User: The target is a bacterial DUF736 domain-containing protein: MQRIGSFSRTEDGIFEGKVATLTVQIDVKFIPNPDVEDADSKLPDLLAFSNGAEIGAGWAKQEGGKPVFYTIRLDDPSWAAPLNAALFQNKFRSTRFDLVWSRVPARYADDA

The starting nanobody, numbered sequentially, is: QVQLVESGGGLVQAGGSLRLSCAASRRIFFLSDMAWFRQAPGKEREFVAKIKWNGSKTTYGDSVKGRFTISRDKGKNTVYLQMDSLKPEDTAVYYCAARELTGTSKSEEDFKYWGQGTQVTVSS

The predicted pose of the binder on its target:
Amino acid sequence: MQRIGSFSRTEDGIFEGKVATLTVQIDVKFIPNPDVEDADSKLPDLLAFSNGAEIGAGWAKQEGGKPVFYTIRLDDPSWAAPLNAALFQNKFRSTRFDLVWSRVPARYADDA
Amino acid sequence: QVQLVESGGGLVQAGGSLRLSCAASRRIFFLSDMAWFRQAPGKEREFVAKIKWNGSKTTYGDSVKGRFTISRDKGKNTVYLQMDSLKPEDTAVYYCAARELTGTSKSEEDFKYWGQGTQVTVSS
Repeated sequence: MQRIGSFSRTEDGIFEGKVATLTVQIDVKFIPNPDVEDADSKLPDLLAFSNGAEIGAGWAKQEGGKPVFYTIRLDDPSWAAPLNAALFQNKFRSTRFDLVWSRVPARYADDA
Repeated sequence: QVQLVESGGGLVQAGGSLRLSCAASRRIFFLSDMAWFRQAPGKEREFVAKIKWNGSKTTYGDSVKGRFTISRDKGKNTVYLQMDSLKPEDTAVYYCAARELTGTSKSEEDFKYWGQGTQVTVSS
């Protein structure tokens, strides 16, 4: 797994930071989706923007009604493929959140 | 294309009330902090009131605290300014403004969208 971004969270729940890979260097905001009214909504919990362009979304993964992390999908028409990642609170800096990418999701135990 | 449209201005006697409306496009309304400013002839533009994009906080200029109330209506994509106990000093052109949250992370004063303004005149 590789950290590709670091974010801070504002008082009203907006995550702000940068995403950096070899070919992508962008400022990103994750904004709480105002259309989500309850935990059962299928709408994304976060909307992702860079310089005014909507580039993706995030979904809270919850335990006991409390978010544990967010799954993040970023995409742009100029990209060959979407960028899938997870947003986790940093263990050592509670005000920071890490955007972490991996090539192969850790759910292939059942694959033959 | 017009993004913000003010209405509700007019002539009112001192002590009276007016409600201004600012209709916004859906994107602007849901993803922007919204504010009212005013400008009297020969004076600098003055901040009046602001409401956060999610409605969680309102802020008022000192000259209007306790008399003016900013609010929002999600169903109509509209921000209101309720103006009570009006004084002749409140006479001005009132402007609706929006600051999109989707811009840079450090911009807190950069209102990029502005309406054309509505005149409020308070007679003594």

Advisor: Every structure and binding outcome here is computed, not measured.

User: The first design swaps R to K at position 26 in CDR1 and L to V at position 101 in CDR3. R26 salt-bridges target D35, and L101's backbone hydrogen-bonds to target K29. Is it stronger or weaker?

Advisor: Stronger, by prediction, so it becomes the running best, or parent. K26 only grazes D35, but V101 keeps the backbone bond and nestles against target I14 and I31, while binder T102 also reaches I31. Better hydrophobic packing may explain the gain, though neither swap is isolated.

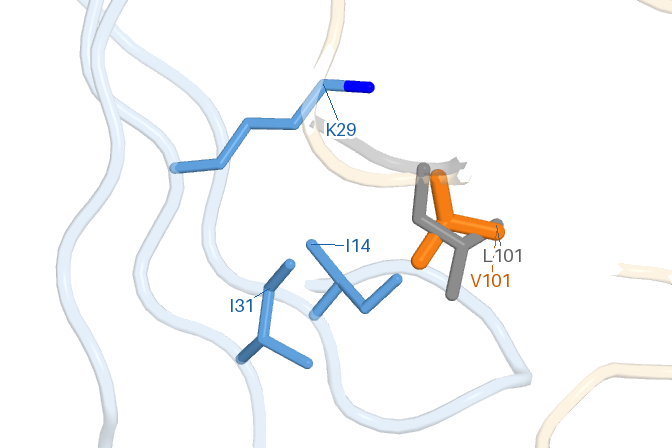
L to V at position 101 beside target I14, K29 and I31, with the old side chain gray, the new orange and the target blue. These views use one predicted model apiece and draw its polar contacts as dashes; the text counts only contacts that most of the models share.

User: Next come R to Y at position 27 and T to Q at position 102. R27 hydrogen-bonds to target G52's backbone; T102 rests on target I31 and F49 and bonds to G52 backbone to backbone. What is the effect?

Advisor: Very unfavourable: predicted binding suffers, with no reliable placement. Long, polar glutamine may fit threonine's spot poorly, but either swap could be responsible.

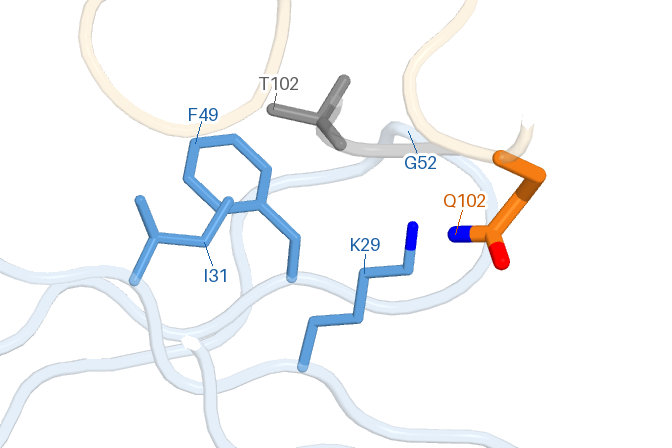
T to Q at position 102, overlaid on the parent's pose, with target I31, F49 and G52.

User: Take K to S at position 52 in CDR2 and T to D at position 104. K52 salt-bridges target D12, and T104 brushes target K29 and N51. Would binding be weaker or stronger?

Advisor: Weaker, most likely, in the model. S52 makes no lasting contact, binder W53 loses its hydrogen bond to D12, and D104 stays peripheral. Losing the charge pair is a plausible cause.

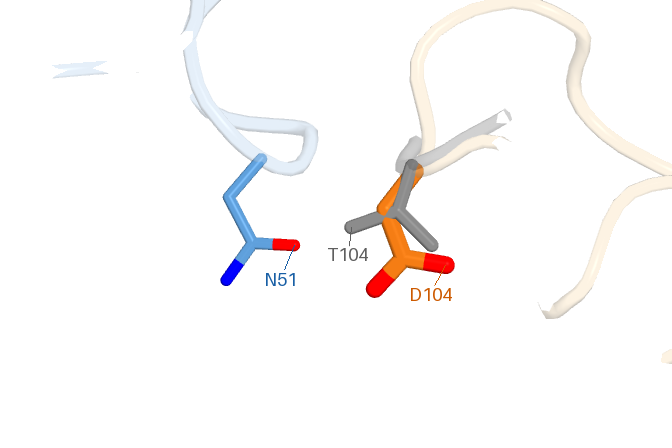
T to D at position 104, with target N51.

User: Is G to R at position 103 stronger or weaker? Glycine's backbone hydrogen-bonds to target K29.

Advisor: Stronger, as predicted, and this becomes the parent. The backbone bond remains and no new contact explains the gain. Arginine might restrain the loop or complement the target's overall negative charge.

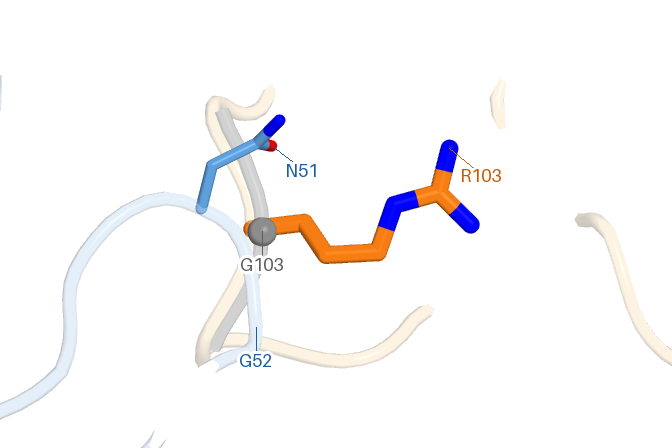
G to R at position 103, with target N51 and G52.

User: What is the effect of N to Y at position 54 with S to R at position 56? Both old residues lightly touch target D12.

Advisor: Strongly unfavourable: predicted binding suffers, and the docking is uncertain. Larger side chains may crowd the CDR2 turn beside D12.

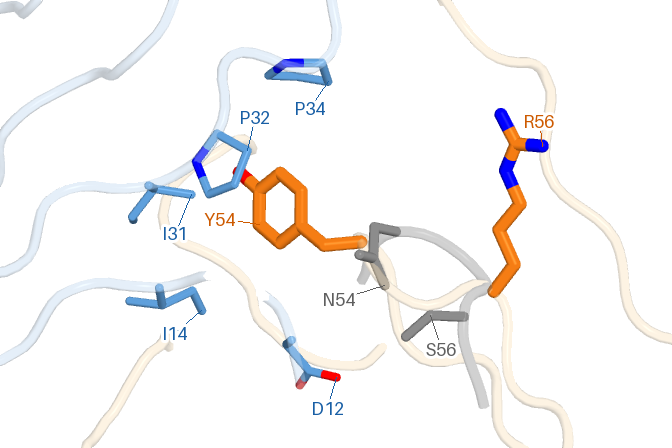
N to Y at position 54 and S to R at position 56, near target D12, I14 and P32.

User: Would T to G at position 102, where threonine lies against target I31 and F49, bind weaker or stronger?

Advisor: Much weaker, the model suggests, with no dependable arrangement. This lone swap shows that threonine matters, probably by covering those hydrophobic residues and steadying the backbone facing target G52.

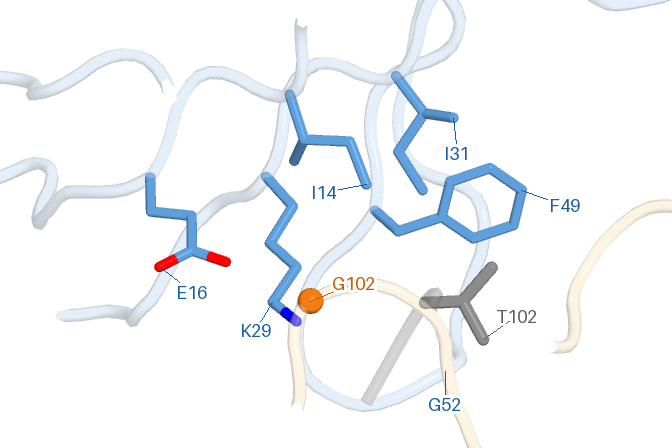
T to G at position 102, overlaid on the parent's pose, with target I31, F49 and G52.

User: E100 in CDR3 has no persistent target contact. Is E to F at position 100 stronger or weaker?

Advisor: Far weaker in the prediction, which settles on no clear complex. Contacts don't explain this; glutamate may support the loop's shape.

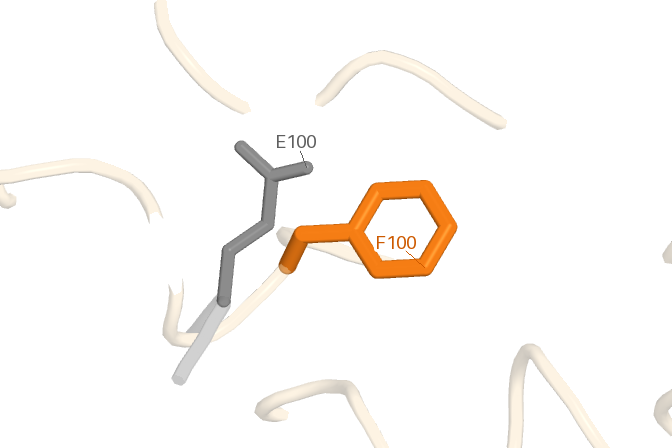
E to F at position 100, with no target residue close enough to draw.

User: How does W to F at position 53 affect binding? Tryptophan hydrogen-bonds to target D12 and lies against D12, I14, I31 and P32.

Advisor: Unfavourably: predicted binding falls. F53 still meets D12, I14 and I31 but loses P32 and the hydrogen bond. Binder S56 now bonds to D12, and binder D33's like-charge approach to it disappears, yet these apparently cannot replace tryptophan's larger ring and NH donor.

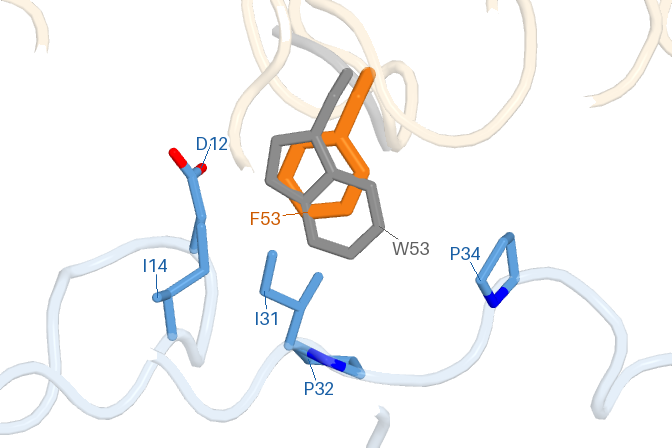
W to F at position 53, with target D12, I14, I31 and P32.

User: Consider W to T at position 53, at those same contacts, with S to A at position 107, which has no steady target partner. Weaker or stronger?

Advisor: Most likely far weaker, with no convincing modelled fit. Threonine probably leaves tryptophan's hydrophobic patch uncovered, though alanine's share is unknown.

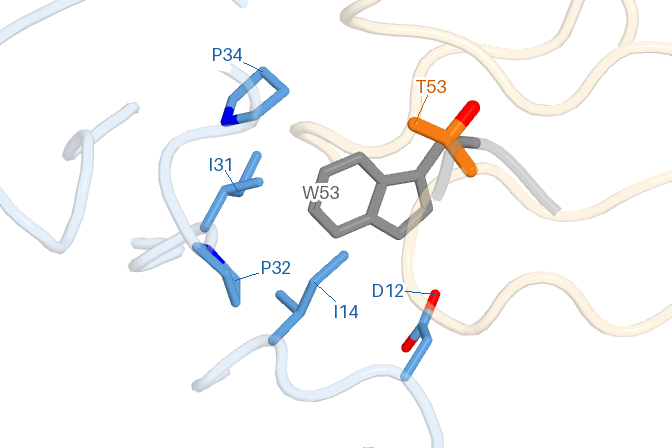
W to T at position 53, overlaid on the parent's pose, with target D12, I14, I31 and P32.

User: Is T to P at position 102 with S to T at position 105 stronger or weaker? T102 contacts target I31, F49 and G52; S105 skims target K29.

Advisor: Much weaker, by prediction, and the placement is unresolved. Proline lacks a backbone NH and restricts the loop, so it may disrupt the pairing with G52.

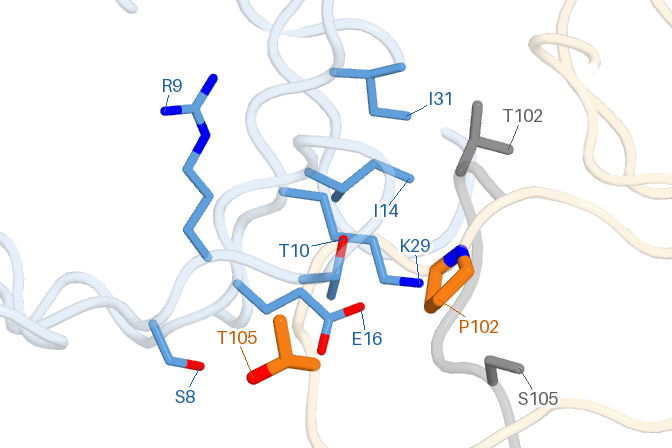
T to P at position 102 and S to T at position 105, overlaid on the parent's pose, near target I14, K29 and I31.

User: What about K to D at position 52 with R to P at position 103? K52 pairs with target D12, and R103's backbone bonds to target K29.

Advisor: Very unfavourable: predicted binding suffers, and no trustworthy pose emerges. Aspartate could repel D12, and proline could break the backbone bond; either might suffice.

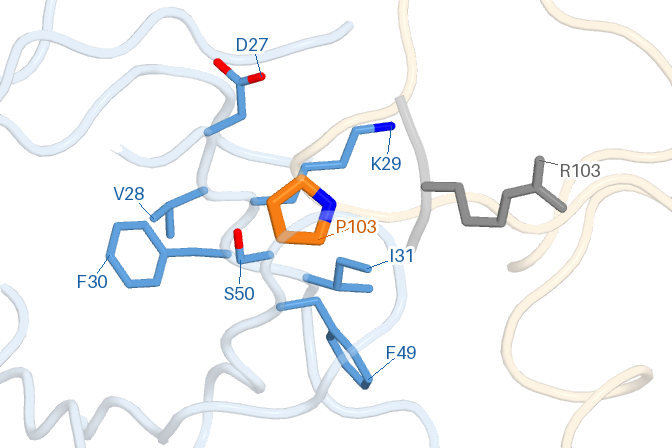
R to P at position 103, overlaid on the parent's pose, with target D27, K29 and F49.

User: L31 in CDR1 leans on target P34. Would L to D at position 31 be weaker or stronger?

Advisor: Far weaker, most likely; the model cannot place it with confidence. Burying a charge against a nonpolar proline ring is probably costly.

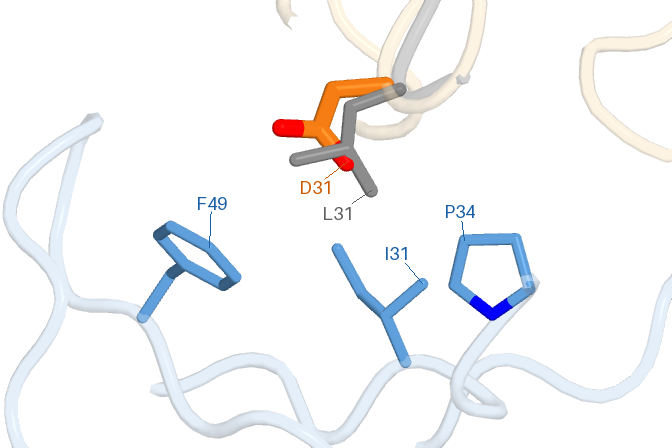
L to D at position 31, overlaid on the parent's pose, with target I31, P34 and F49.

User: Is N to K at position 54, where asparagine grazes target D12, stronger or weaker?

Advisor: Much weaker in the prediction. The binder shifts, and K54 only brushes target D12 and P32. Binder K52 loses its packing against D12 and W53 its hydrogen bond, while D33 moves away. A compact residue seems to matter more here than opposite charge.

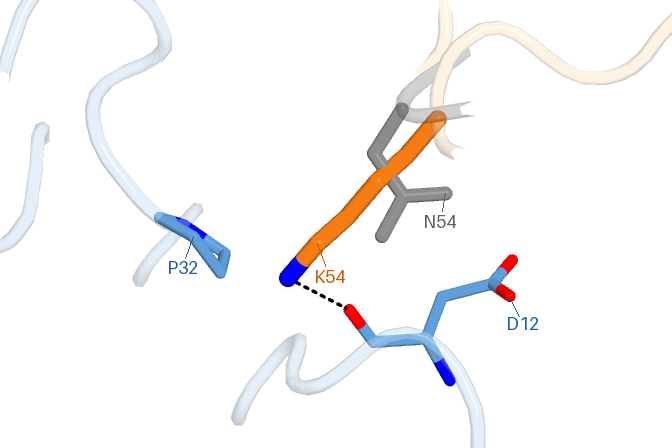
N to K at position 54, with target D12 and P32.

User: What is the effect of S to T at position 56 with R to G at position 103? S56 skims target D12; R103's backbone bonds to target K29.

Advisor: Unfavourable: predicted binding declines. Both contacts persist, and binder D33 leaves D12's vicinity. Contacts don't explain the loss, but undoing the earlier arginine gain probably contributes.

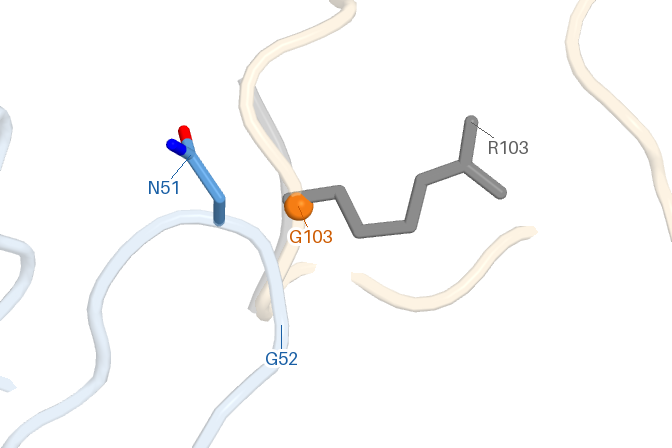
R to G at position 103, with target N51 and G52.

User: Would L to S at position 31 with T to N at position 104 be weaker or stronger? L31 rests on target P34; T104 lightly meets target D27, K29 and N51.

Advisor: Far weaker, the model indicates, with no credible docking. As with aspartate, a polar residue at 31 may forfeit hydrophobic packing, though N104 could contribute.

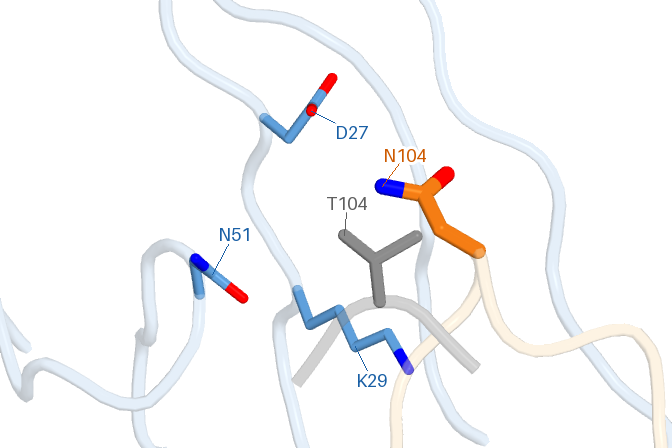
T to N at position 104, overlaid on the parent's pose, with target D27, K29 and N51.

User: Is S to P at position 56 with R to T at position 103 stronger or weaker? The old residues again meet target D12 and K29, respectively.

Advisor: Weaker, as predicted. T103 keeps the backbone bond, but P56 loses touch, binder K52 stops packing against D12, and binder D33 draws away. Proline may distort CDR2, or arginine may be missed.

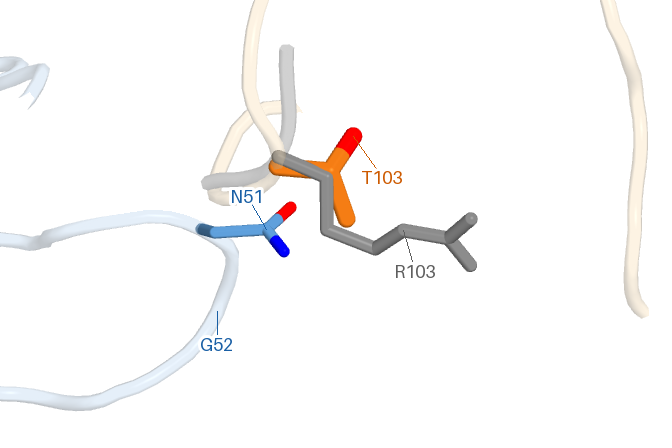
R to T at position 103, with target N51 and G52.

User: How do R to I at position 27 and F to S at position 30 affect binding? R27 now only grazes target F49 and G52, and F30 sits against target P34.

Advisor: Favourably: predicted binding improves, and both swaps are kept. I27 makes no stable contact, while S30 still meets P34. Contacts don't explain the gain; smaller residues may let CDR1 settle more easily.

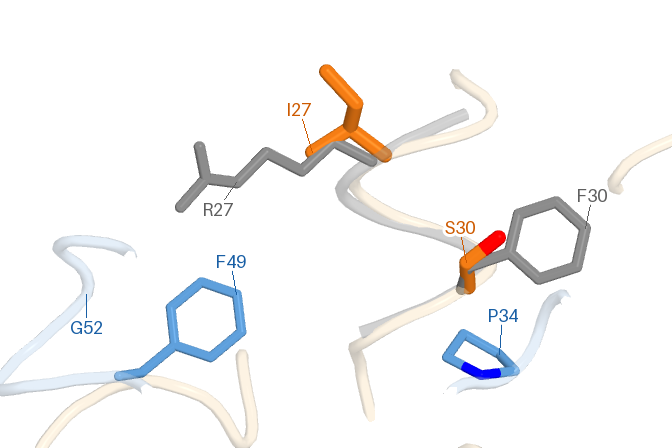
F to S at position 30 and R to I at position 27, with target P34, F49 and G52.

User: Which design is best overall?

Advisor: That last one, carrying K26, I27, S30, V101 and R103. It is predicted to bind far better than the start, with moderate confidence in its interface: QVQLVESGGGLVQAGGSLRLSCAASKIIFSLSDMAWFRQAPGKEREFVAKIKWNGSKTTYGDSVKGRFTISRDKGKNTVYLQMDSLKPEDTAVYYCAAREVTRTSKSEEDFKYWGQGTQVTVSS

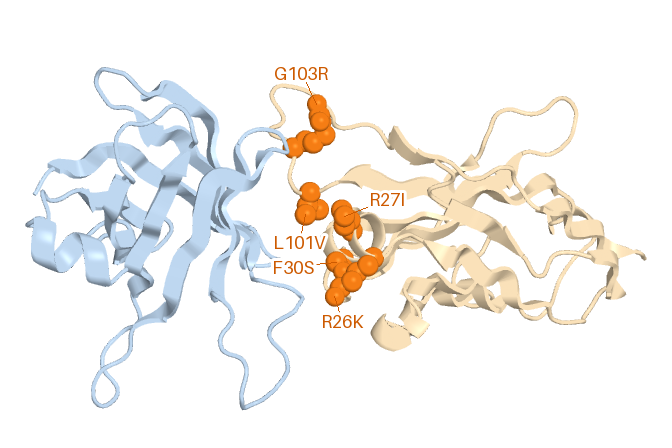
The final complex, with the target pale blue, the binder pale orange and changed side chains as orange spheres.

User: What does this target want from a binder?

Advisor: The predictions favor hydrophobic cover for target I14, I31, P32, P34 and F49, supplied by binder W53, L31, V101 and T102. Position 53 prefers a large ring with a hydrogen-bond donor, 31 a nonpolar side chain, and 101 and 102 compact, branched ones. CDR3's backbone at 101 to 104 bonds to target K29, N51 and G52, with arginine preferred at 103.

Around target D12, they favor positive K52 beside compact N54. In the final model, binder K26 and framework K74 also pair with target D35 and E37, though K74 is untested.

They disfavor glycine at 102, aspartate at 31, lysine at 54 and phenylalanine at 53 or 100. Judging from paired swaps only, prolines at 102 or 103 and removing the positive charge at 52 also look best avoided.